# Shaping a minibinder against a cupin surface

The target is a cupin type-2 domain-containing protein from Chromatiaceae: MQIEHWHSDHDGPLSELALRHKLERRGYKVSRYVYSPGMFFPAHDHADDKIDAILSGCFRITMQGQEAVLEAGDFVVVPKHVMHTAEVVGDEPVVCFDAVRAS

The starting design is a helical minibinder of 93 residues: GRLRELARELDALIEEKGGARAARRIWERIKAWIHAGVIRLSDEARRRVDEVDEEARRRGDPIAAVRFVLGLLTDPQFQAALEQLKRSLRRLP

The two are predicted to dock like this:
Amino acid sequence: MQIEHWHSDHDGPLSELALRHKLERRGYKVSRYVYSPGMFFPAHDHADDKIDAILSGCFRITMQGQEAVLEAGDFVVVPKHVMHTAEVVGDEPVVCFDAVRAS
Amino acid sequence: GRLRELARELDALIEEKGGARAARRIWERIKAWIHAGVIRLSDEARRRVDEVDEEARRRGDPIAAVRFVLGLLTDPQFQAALEQLKRSLRRLP
């Protein structure tokens, strides 16, 4: 599972604007979502490569027999056609960006 | 089959748990699943979902929208999603 972490020393303070800007500079079309505690996404896949980038909350991703809990500043790469699950864990909502390569 | 049974159980739970309030919680989950690709719909069905969503927002009550989407779910792959919705409703006070 390919995960990138935000590094304030190099990226500056984490913020919604900074996170969106970094993804857009990499050529992604970015959409913002807020998921309530307990939200669960059953196993599914997508036709396009995707990045989930976490602004706040804790988001558990399972993919290819691996599990990771993503936190603020974490980016996970979800390759096209790879089955995965997601779940909001803890008592805080997840605020995240769904980034898909712009055509 | 099991999906029709789950849809009937969900409809009954929505009514038991306060109707409009329960339907709003379920509708937000359904929309998130459509956006995430958990529920895959044709382009036409997605347009219909947008129309029923707009009406639900205007009325303040998404029961008709929830029932519309539940009627579209015929593939066994959605059984886990419907079970999760049922569990979520049972946890409402």

The site consists of the target's strand residues Y33, Y35, G38, M39, F40, F41 and K50, with loop residues S36, P37, P42, H44, D45 and H46. The binder's helix 2 lies against the aromatic stretch around target F41, the following loop reaches toward target H44 and D45, and helix 5 meets target F40. All structures and effects described here come from computation, not from experiment.

Each step makes one or more replacements in the incumbent, the best design so far, and is judged against it.

## Helix 2 and the loop that follows

Step 1 is G37H, in the binder's loop, where the glycine only grazes target H44 and D45. Predicted binding is far weaker, and the variant has no reliable placement on the target. Such light contacts explain little. Glycine just after a helix often adopts backbone angles that other residues find costly, so histidine may disturb the turn.

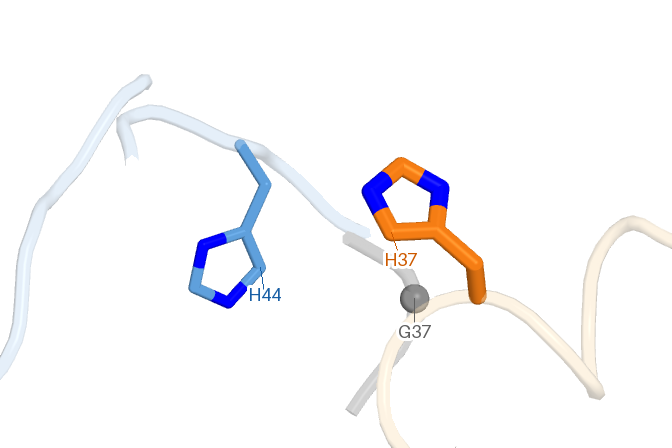
G37H overlaid on the incumbent's pose beside target H44, with the old side chain in gray, the new one in orange and target residues in blue. Only one of the repeated predictions is pictured each time, with dashes for its possible hydrogen bonds; the text goes by what most predictions agree on, which may be fewer bonds.

Step 2 tries W33F on helix 2. The tryptophan rests against target F41 and P42 and donates a hydrogen bond to the backbone of target F40. This variant is predicted to bind better and becomes the incumbent. Phenylalanine gives up the hydrogen bond but keeps both packing partners and adds target M39. Binder A80 and Q84 now touch target P42, and the backbone hydrogen bond from binder A36 moves from target H46 to H44. The smaller ring probably lets the neighboring helices settle closer around the proline.

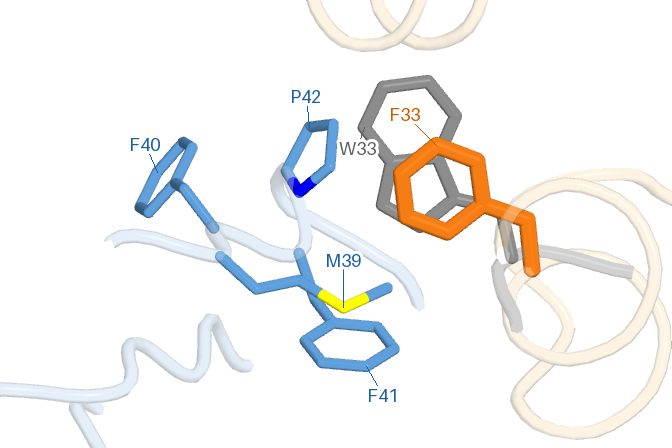
W33F with target M39, F40, F41 and P42.

## Where helices 2 and 5 meet the target

Step 3 combines F33L/H35S/A81F. Binder F33 sits against target M39, F41 and P42. Binder H35 packs against and hydrogen-bonds to target Y33, with a backbone bond to target K50, while binder A81 just brushes target P42. The modelled interaction gets much weaker, and no convincing complex forms. Shrinking two contact residues while enlarging a third could spoil the fit in several ways that this step cannot separate.

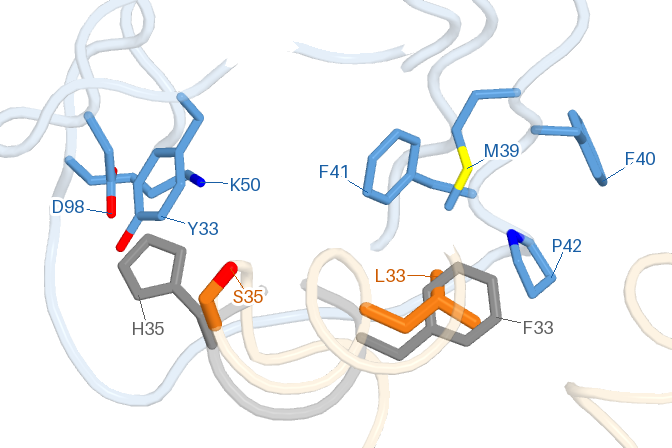
F33L and H35S with target Y33, M39, F40, F41, P42, K50 and D98.

In step 4, Q84P changes a helix 5 glutamine that lies on target F40 and P42. The replacement is predicted to be strongly deleterious, leaving the binder's position uncertain. Proline lacks the amide hydrogen needed within a helix, so it likely distorts helix 5 as well as removing the glutamine's reach.

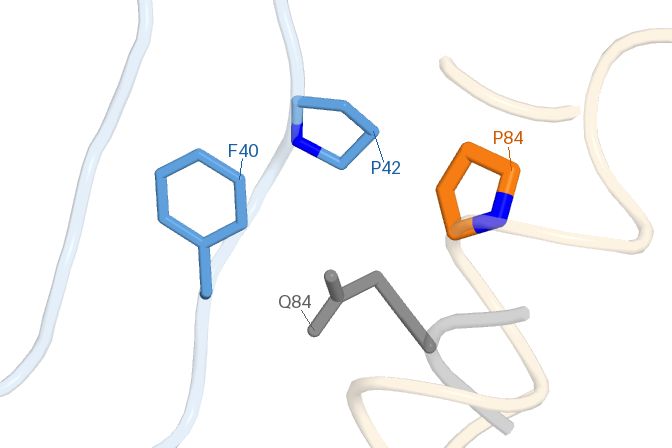
Q84P beside target F40 and P42.

Step 5 makes A36I/G37Y/R40H. Binder A36 packs on target F41 and bonds through its backbone to target H44, and binder G37 skims target H44 and D45. Binder R40 holds target D45 by a salt bridge and a hydrogen bond to its backbone. The trio is predicted to bind far worse, with no dependable docking. The loss of glycine echoes step 1, but isoleucine may also crowd target F41, and the shorter, mostly neutral histidine is a poor substitute for arginine's charge.

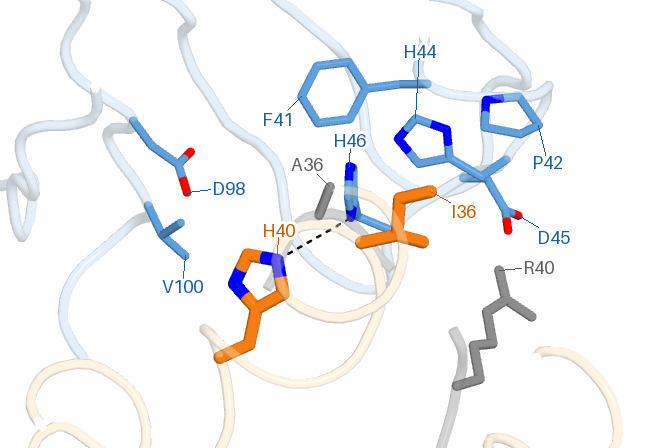
A36I and R40H with target residues including F41, H44, D45 and H46.

Step 6 brings F33K to the binder ring that covers target M39, F41 and P42. Predicted binding is much weaker, and the model cannot settle on a pose. The likely cost is placing a flexible, charged side chain against a nonpolar patch that both tryptophan and phenylalanine can cover with a flat face.

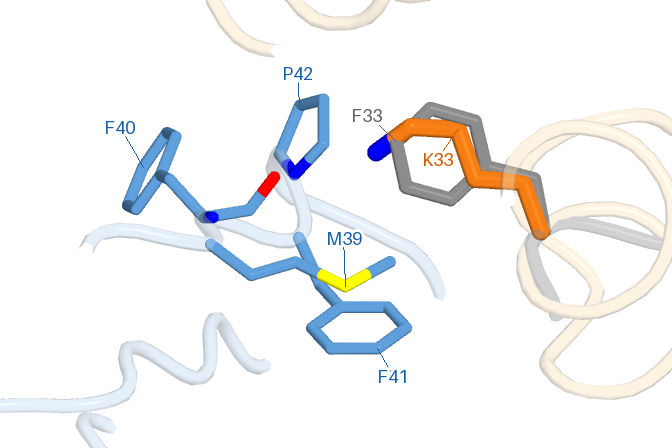
F33K superimposed on the incumbent's pose, with target M39, F40, F41 and P42.

Step 7 is A80E, at a helix 5 alanine touching target P42. It is predicted to be neutral, so the incumbent keeps alanine. Glutamate makes the same contact with the proline. This position probably lies at the rim, where the base of a side chain can pack while its charged end stays in water.

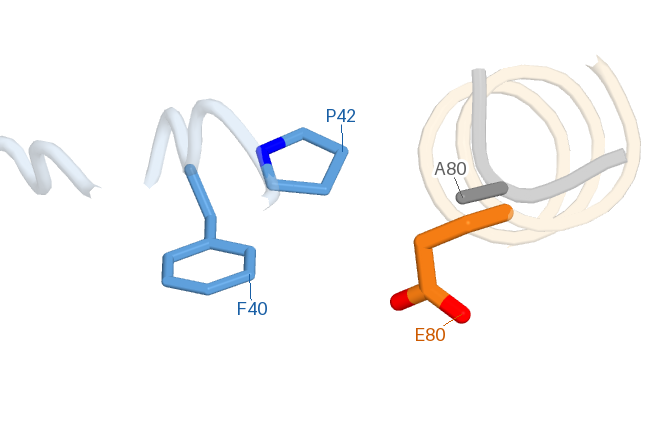
A80E next to target F40 and P42.

## The face over target M39 and F41

Step 8 introduces A32V/A36S/R40E. Both binder alanines face target F41, with A36 also bonding through its backbone to target H44, and binder R40 pairs with target D45. Together the replacements are predicted to diminish binding severely, and no trustworthy pose emerges. Glutamate would put a negative charge beside the target's aspartate, an obvious suspect, though the bulkier valine and polar serine may contribute.

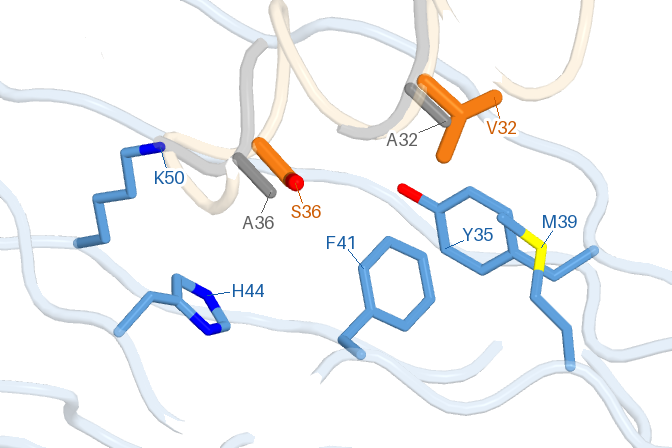
A36S and A32V laid onto the incumbent's pose, with target Y35, M39, F41, H44 and K50.

For step 9 the set is R29K/F33L/Q84L. Binder R29 leans on target M39, binder F33 on target M39, F41 and P42, and binder Q84 on target F40 and P42. The design is predicted to bind much worse and has no well-defined orientation on the target. F33L recurs from step 3, which suggests that nonpolar character cannot stand in for an aromatic ring, but leucine is never tested alone.

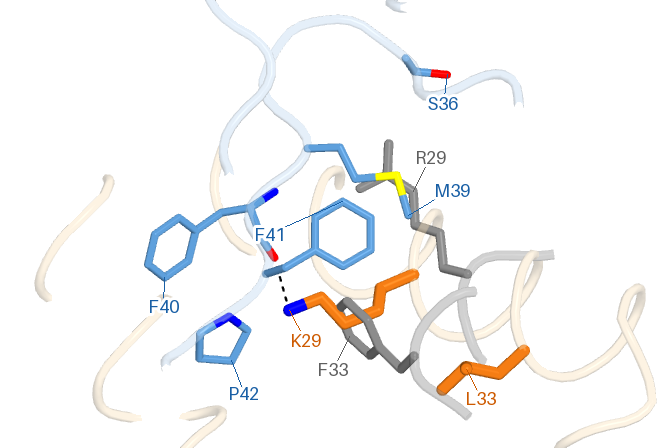
R29K and F33L with target S36, M39, F40, F41 and P42.

Step 10 applies A32V/H35N/R40T to the binder residues that contact target F41, target Y33 and K50, and target D45, respectively. The modelled interaction gets far weaker, without a credible bound arrangement. Threonine cannot form the salt bridge, asparagine offers less surface to the tyrosine, and branched valine may fit badly in alanine's space. Any of these could be responsible.

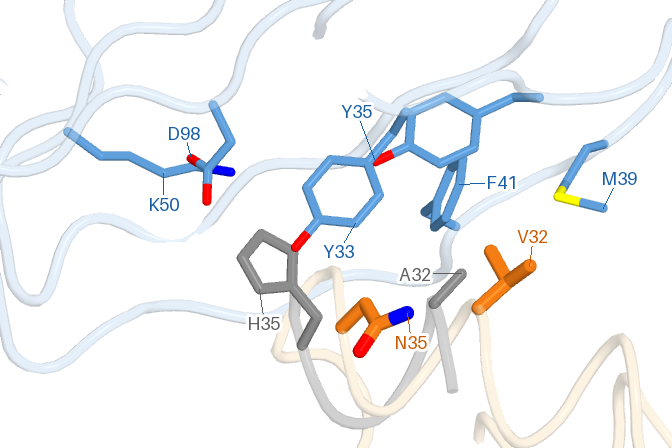
A32V and H35N with target Y33, Y35, M39, F41, K50 and D98.

Step 11 tests R29L/A45D/D75E. Binder R29 packs on target M39, whereas binder A45 in helix 3 and D75 in a loop have no lasting target contact. Predicted binding is weaker, so the incumbent stays. Leucine still touches target M39 and the other two positions remain off the interface, but the binder shifts.

In the new pose, binder R87 packs on target F40 and forms a salt bridge with target E87, and binder S88 hydrogen-bonds to the backbone of target F40. Meanwhile binder F33 loses target M39 and binder A80 loses target P42. The gains along helix 5 apparently fail to repay those losses, though it is unclear which replacement moves the binder.

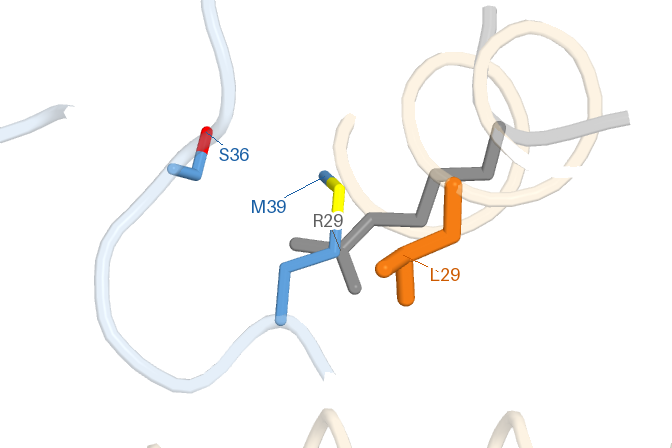
R29L beside target S36 and M39.

## Around target D45 and F41

Step 12 makes R40K, at the binder arginine that forms a salt bridge with target D45 and a hydrogen bond to its backbone. The replacement is predicted to boost binding and is carried forward. Lysine preserves both interactions, while the backbone bond between binder A36 and target H44 disappears. The contacts do not explain the gain, although the more compact charged group may suit this loop better.

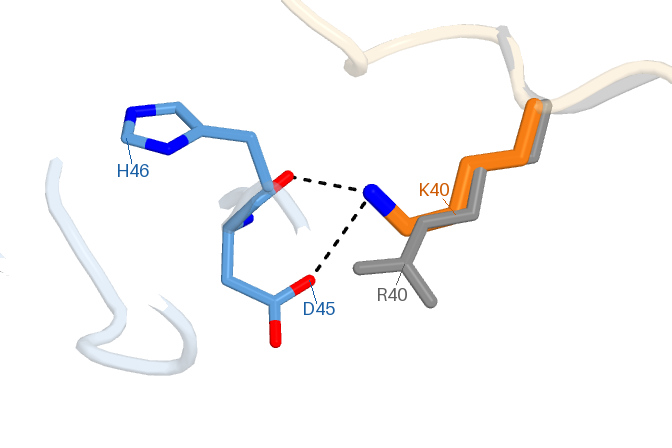
R40K with target D45 and H46.

Step 13 joins A36T/K40Y/A80F. Binder A36 lies against target F41, K40 pairs with target D45, and A80 touches target P42. This combination is predicted to be highly deleterious, and its placement is unreliable. Tyrosine removes the positive charge, and threonine adds a branch close to the target's ring. Binder position 80 accepts glutamate, but that says little about room for phenylalanine.

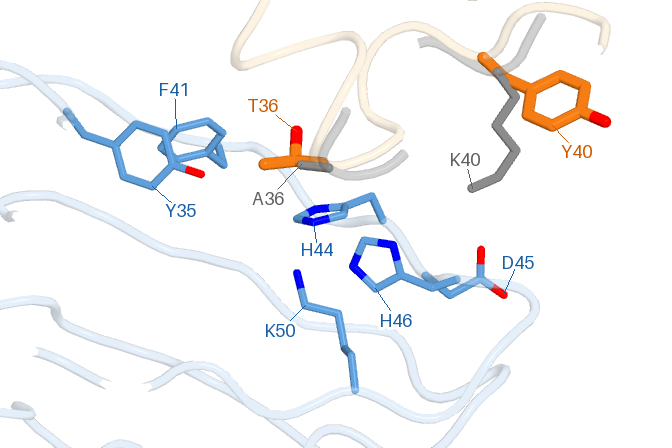
A36T and K40Y with target Y35, F41, H44, D45, H46 and K50.

In step 14, A32P replaces a helix 2 alanine that, in the current incumbent, nestles against target Y35 and F41. The variant is predicted to bind far worse and finds no clear seat on the target. Proline probably disrupts the helix right beside binder F33, so this result may say more about the backbone than about the space available.

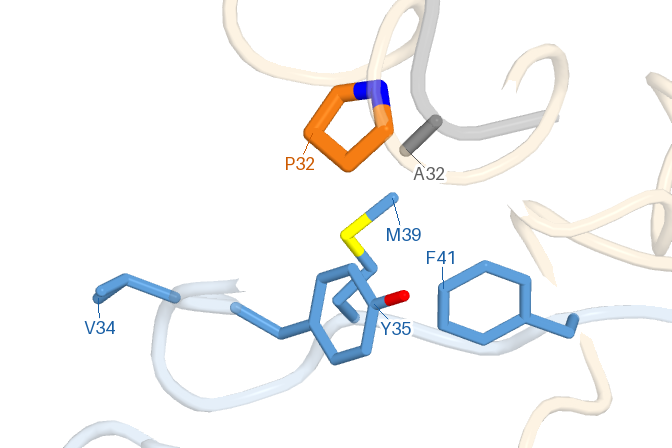
A32P overlaid on the incumbent's pose, with target V34, Y35, M39 and F41.

Step 15 is R29K/A32V/K40R. Binder R29 now hydrogen-bonds to target S36 besides packing on M39. Binder A32 contacts target Y35 and F41, and binder K40 holds target D45. Predicted binding is drastically weaker, with no dependable pose. Arginine at position 40 supports a defined complex in earlier incumbents, so suspicion falls mainly on the other two replacements. Both have appeared in other poor combinations, and neither is isolated.

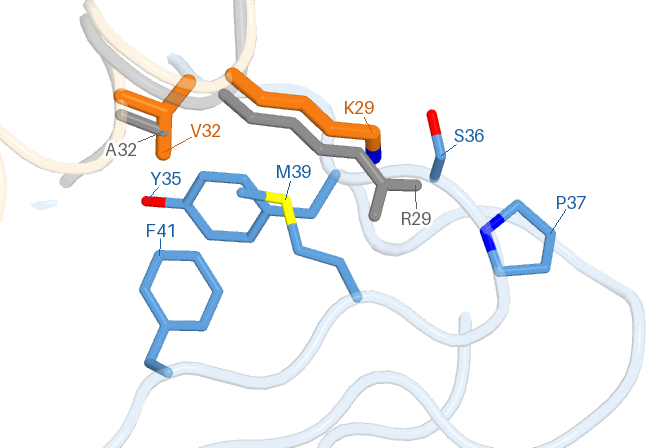
A32V and R29K with target Y35, S36, P37, M39 and F41.

Step 16 places A36P at the end of helix 2, where the alanine's methyl group meets target F41. The modelled interaction gets much weaker, and the complex is no longer well defined. Proline could distort the last helical turn or crowd the target's ring, and either might displace the loop carrying binder K40.

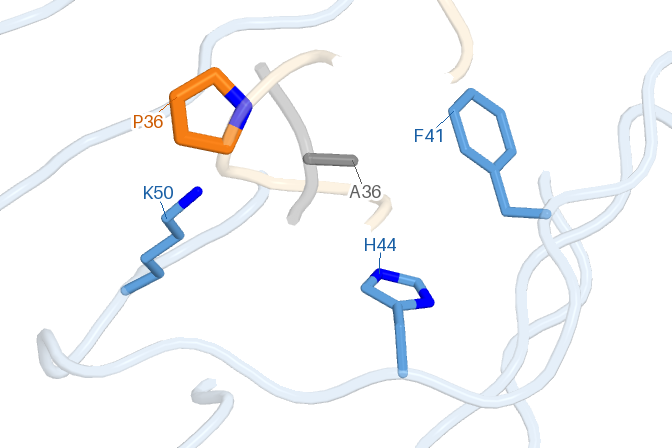
A36P superimposed on the incumbent's pose, with target F41, H44 and K50.

## The aromatic contacts along helices 2 and 5

Step 17 combines E5R/H35R/Q84E. Binder E5, in helix 1, has no steady target contact. Binder H35 packs against and hydrogen-bonds to target Y33 and D98, and its backbone bonds to target K50. Binder Q84 lies on target F40 and P42. The set is predicted to be beneficial and becomes the incumbent.

Binder R5 stays off the interface, and E84 keeps the glutamine's partners. Binder R35 retains only the packing on target Y33, and binder A32 loses target Y35. These contacts do not account for the improvement. Arginine can lie favorably across an aromatic ring, and the altered charges might stabilize the binder, but no single replacement can take the credit.

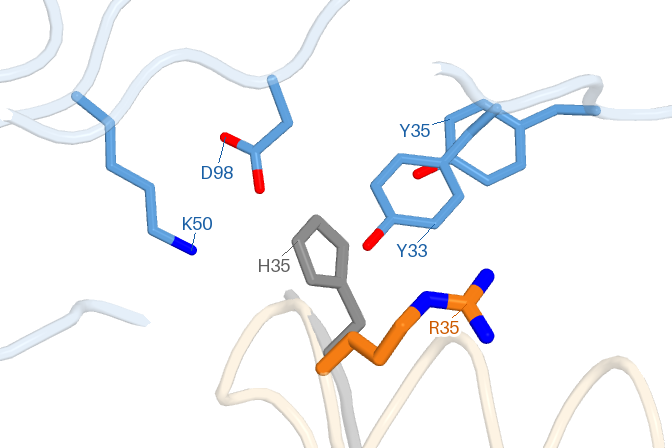
H35R with target Y33, Y35, K50 and D98.

Step 18 tries A36Q, again at the binder alanine facing target F41. It is predicted to diminish binding sharply, leaving no reliable pose. Glutamine suits helices well, so crowding or misplaced polarity is a likelier cause than a broken helix. That reading also fits the combinations containing isoleucine, serine or threonine here.

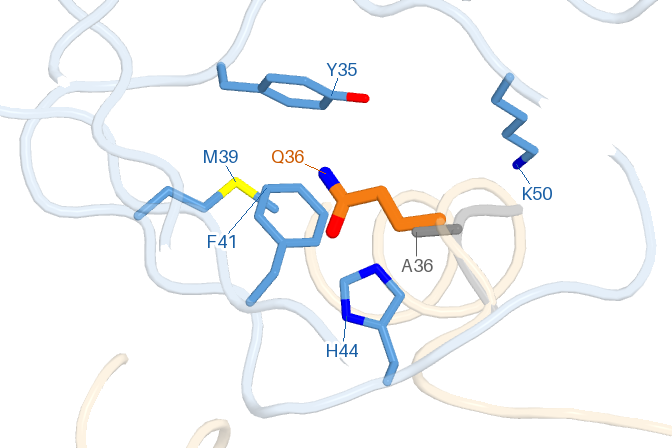
A36Q laid onto the incumbent's pose, with target Y35, M39, F41, H44 and K50.

## What the target asks of a binder

The best design overall comes from step 17 and carries E5R/W33F/H35R/R40K/Q84E. It is predicted to bind far better than the starting design, with a confidently modelled interface.

Its sequence is: GRLRRLARELDALIEEKGGARAARRIWERIKAFIRAGVIKLSDEARRRVDEVDEEARRRGDPIAAVRFVLGLLTDPQFQAALEELKRSLRRLP

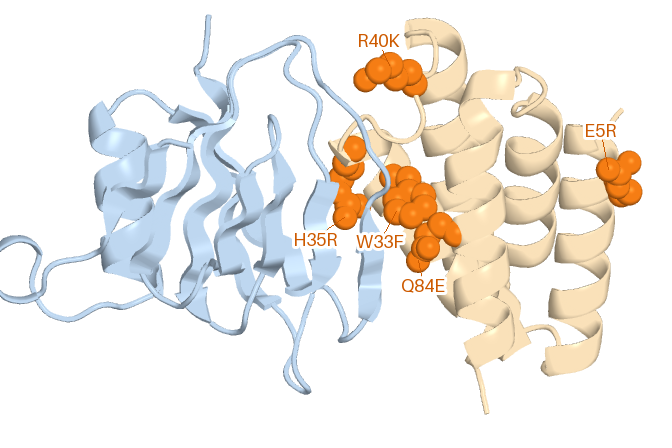
The whole final complex, with the target in pale blue, the binder in pale orange and the side chains that differ from the start as orange spheres.

The predictions favor a close, nonpolar fit around target F41 and P42. Binder position 33 supplies an aromatic ring, with phenylalanine preferred to tryptophan despite the lost hydrogen bond. Alanines at binder positions 32 and 36 flank it on target F41, and binder V38, never varied, covers target F41, P42 and H44. The evidence for a small residue is most direct at position 36.

Around that center, the predictions favor keeping binder G37 in the loop and a positive charge at binder position 40, preferably lysine, facing target D45. In the final model, binder R29 packs on target M39 and hydrogen-bonds to S36, while binder R35 rests on target Y33. On helix 5, binder A80 touches target P42, E84 spans target F40 and P42, and R87 hydrogen-bonds to the backbone of target G38. Glutamate is tolerated at binder positions 80 and 84, which suggests that this edge has room for charge.

The predictions argue against proline in the contacting helices, lysine at binder position 33, and glutamine or histidine in place of binder A36 and G37, respectively. Valine at binder position 32, leucine at 33 and loss of the positive charge at 40 also look unfavorable, though that evidence comes only from combined replacements.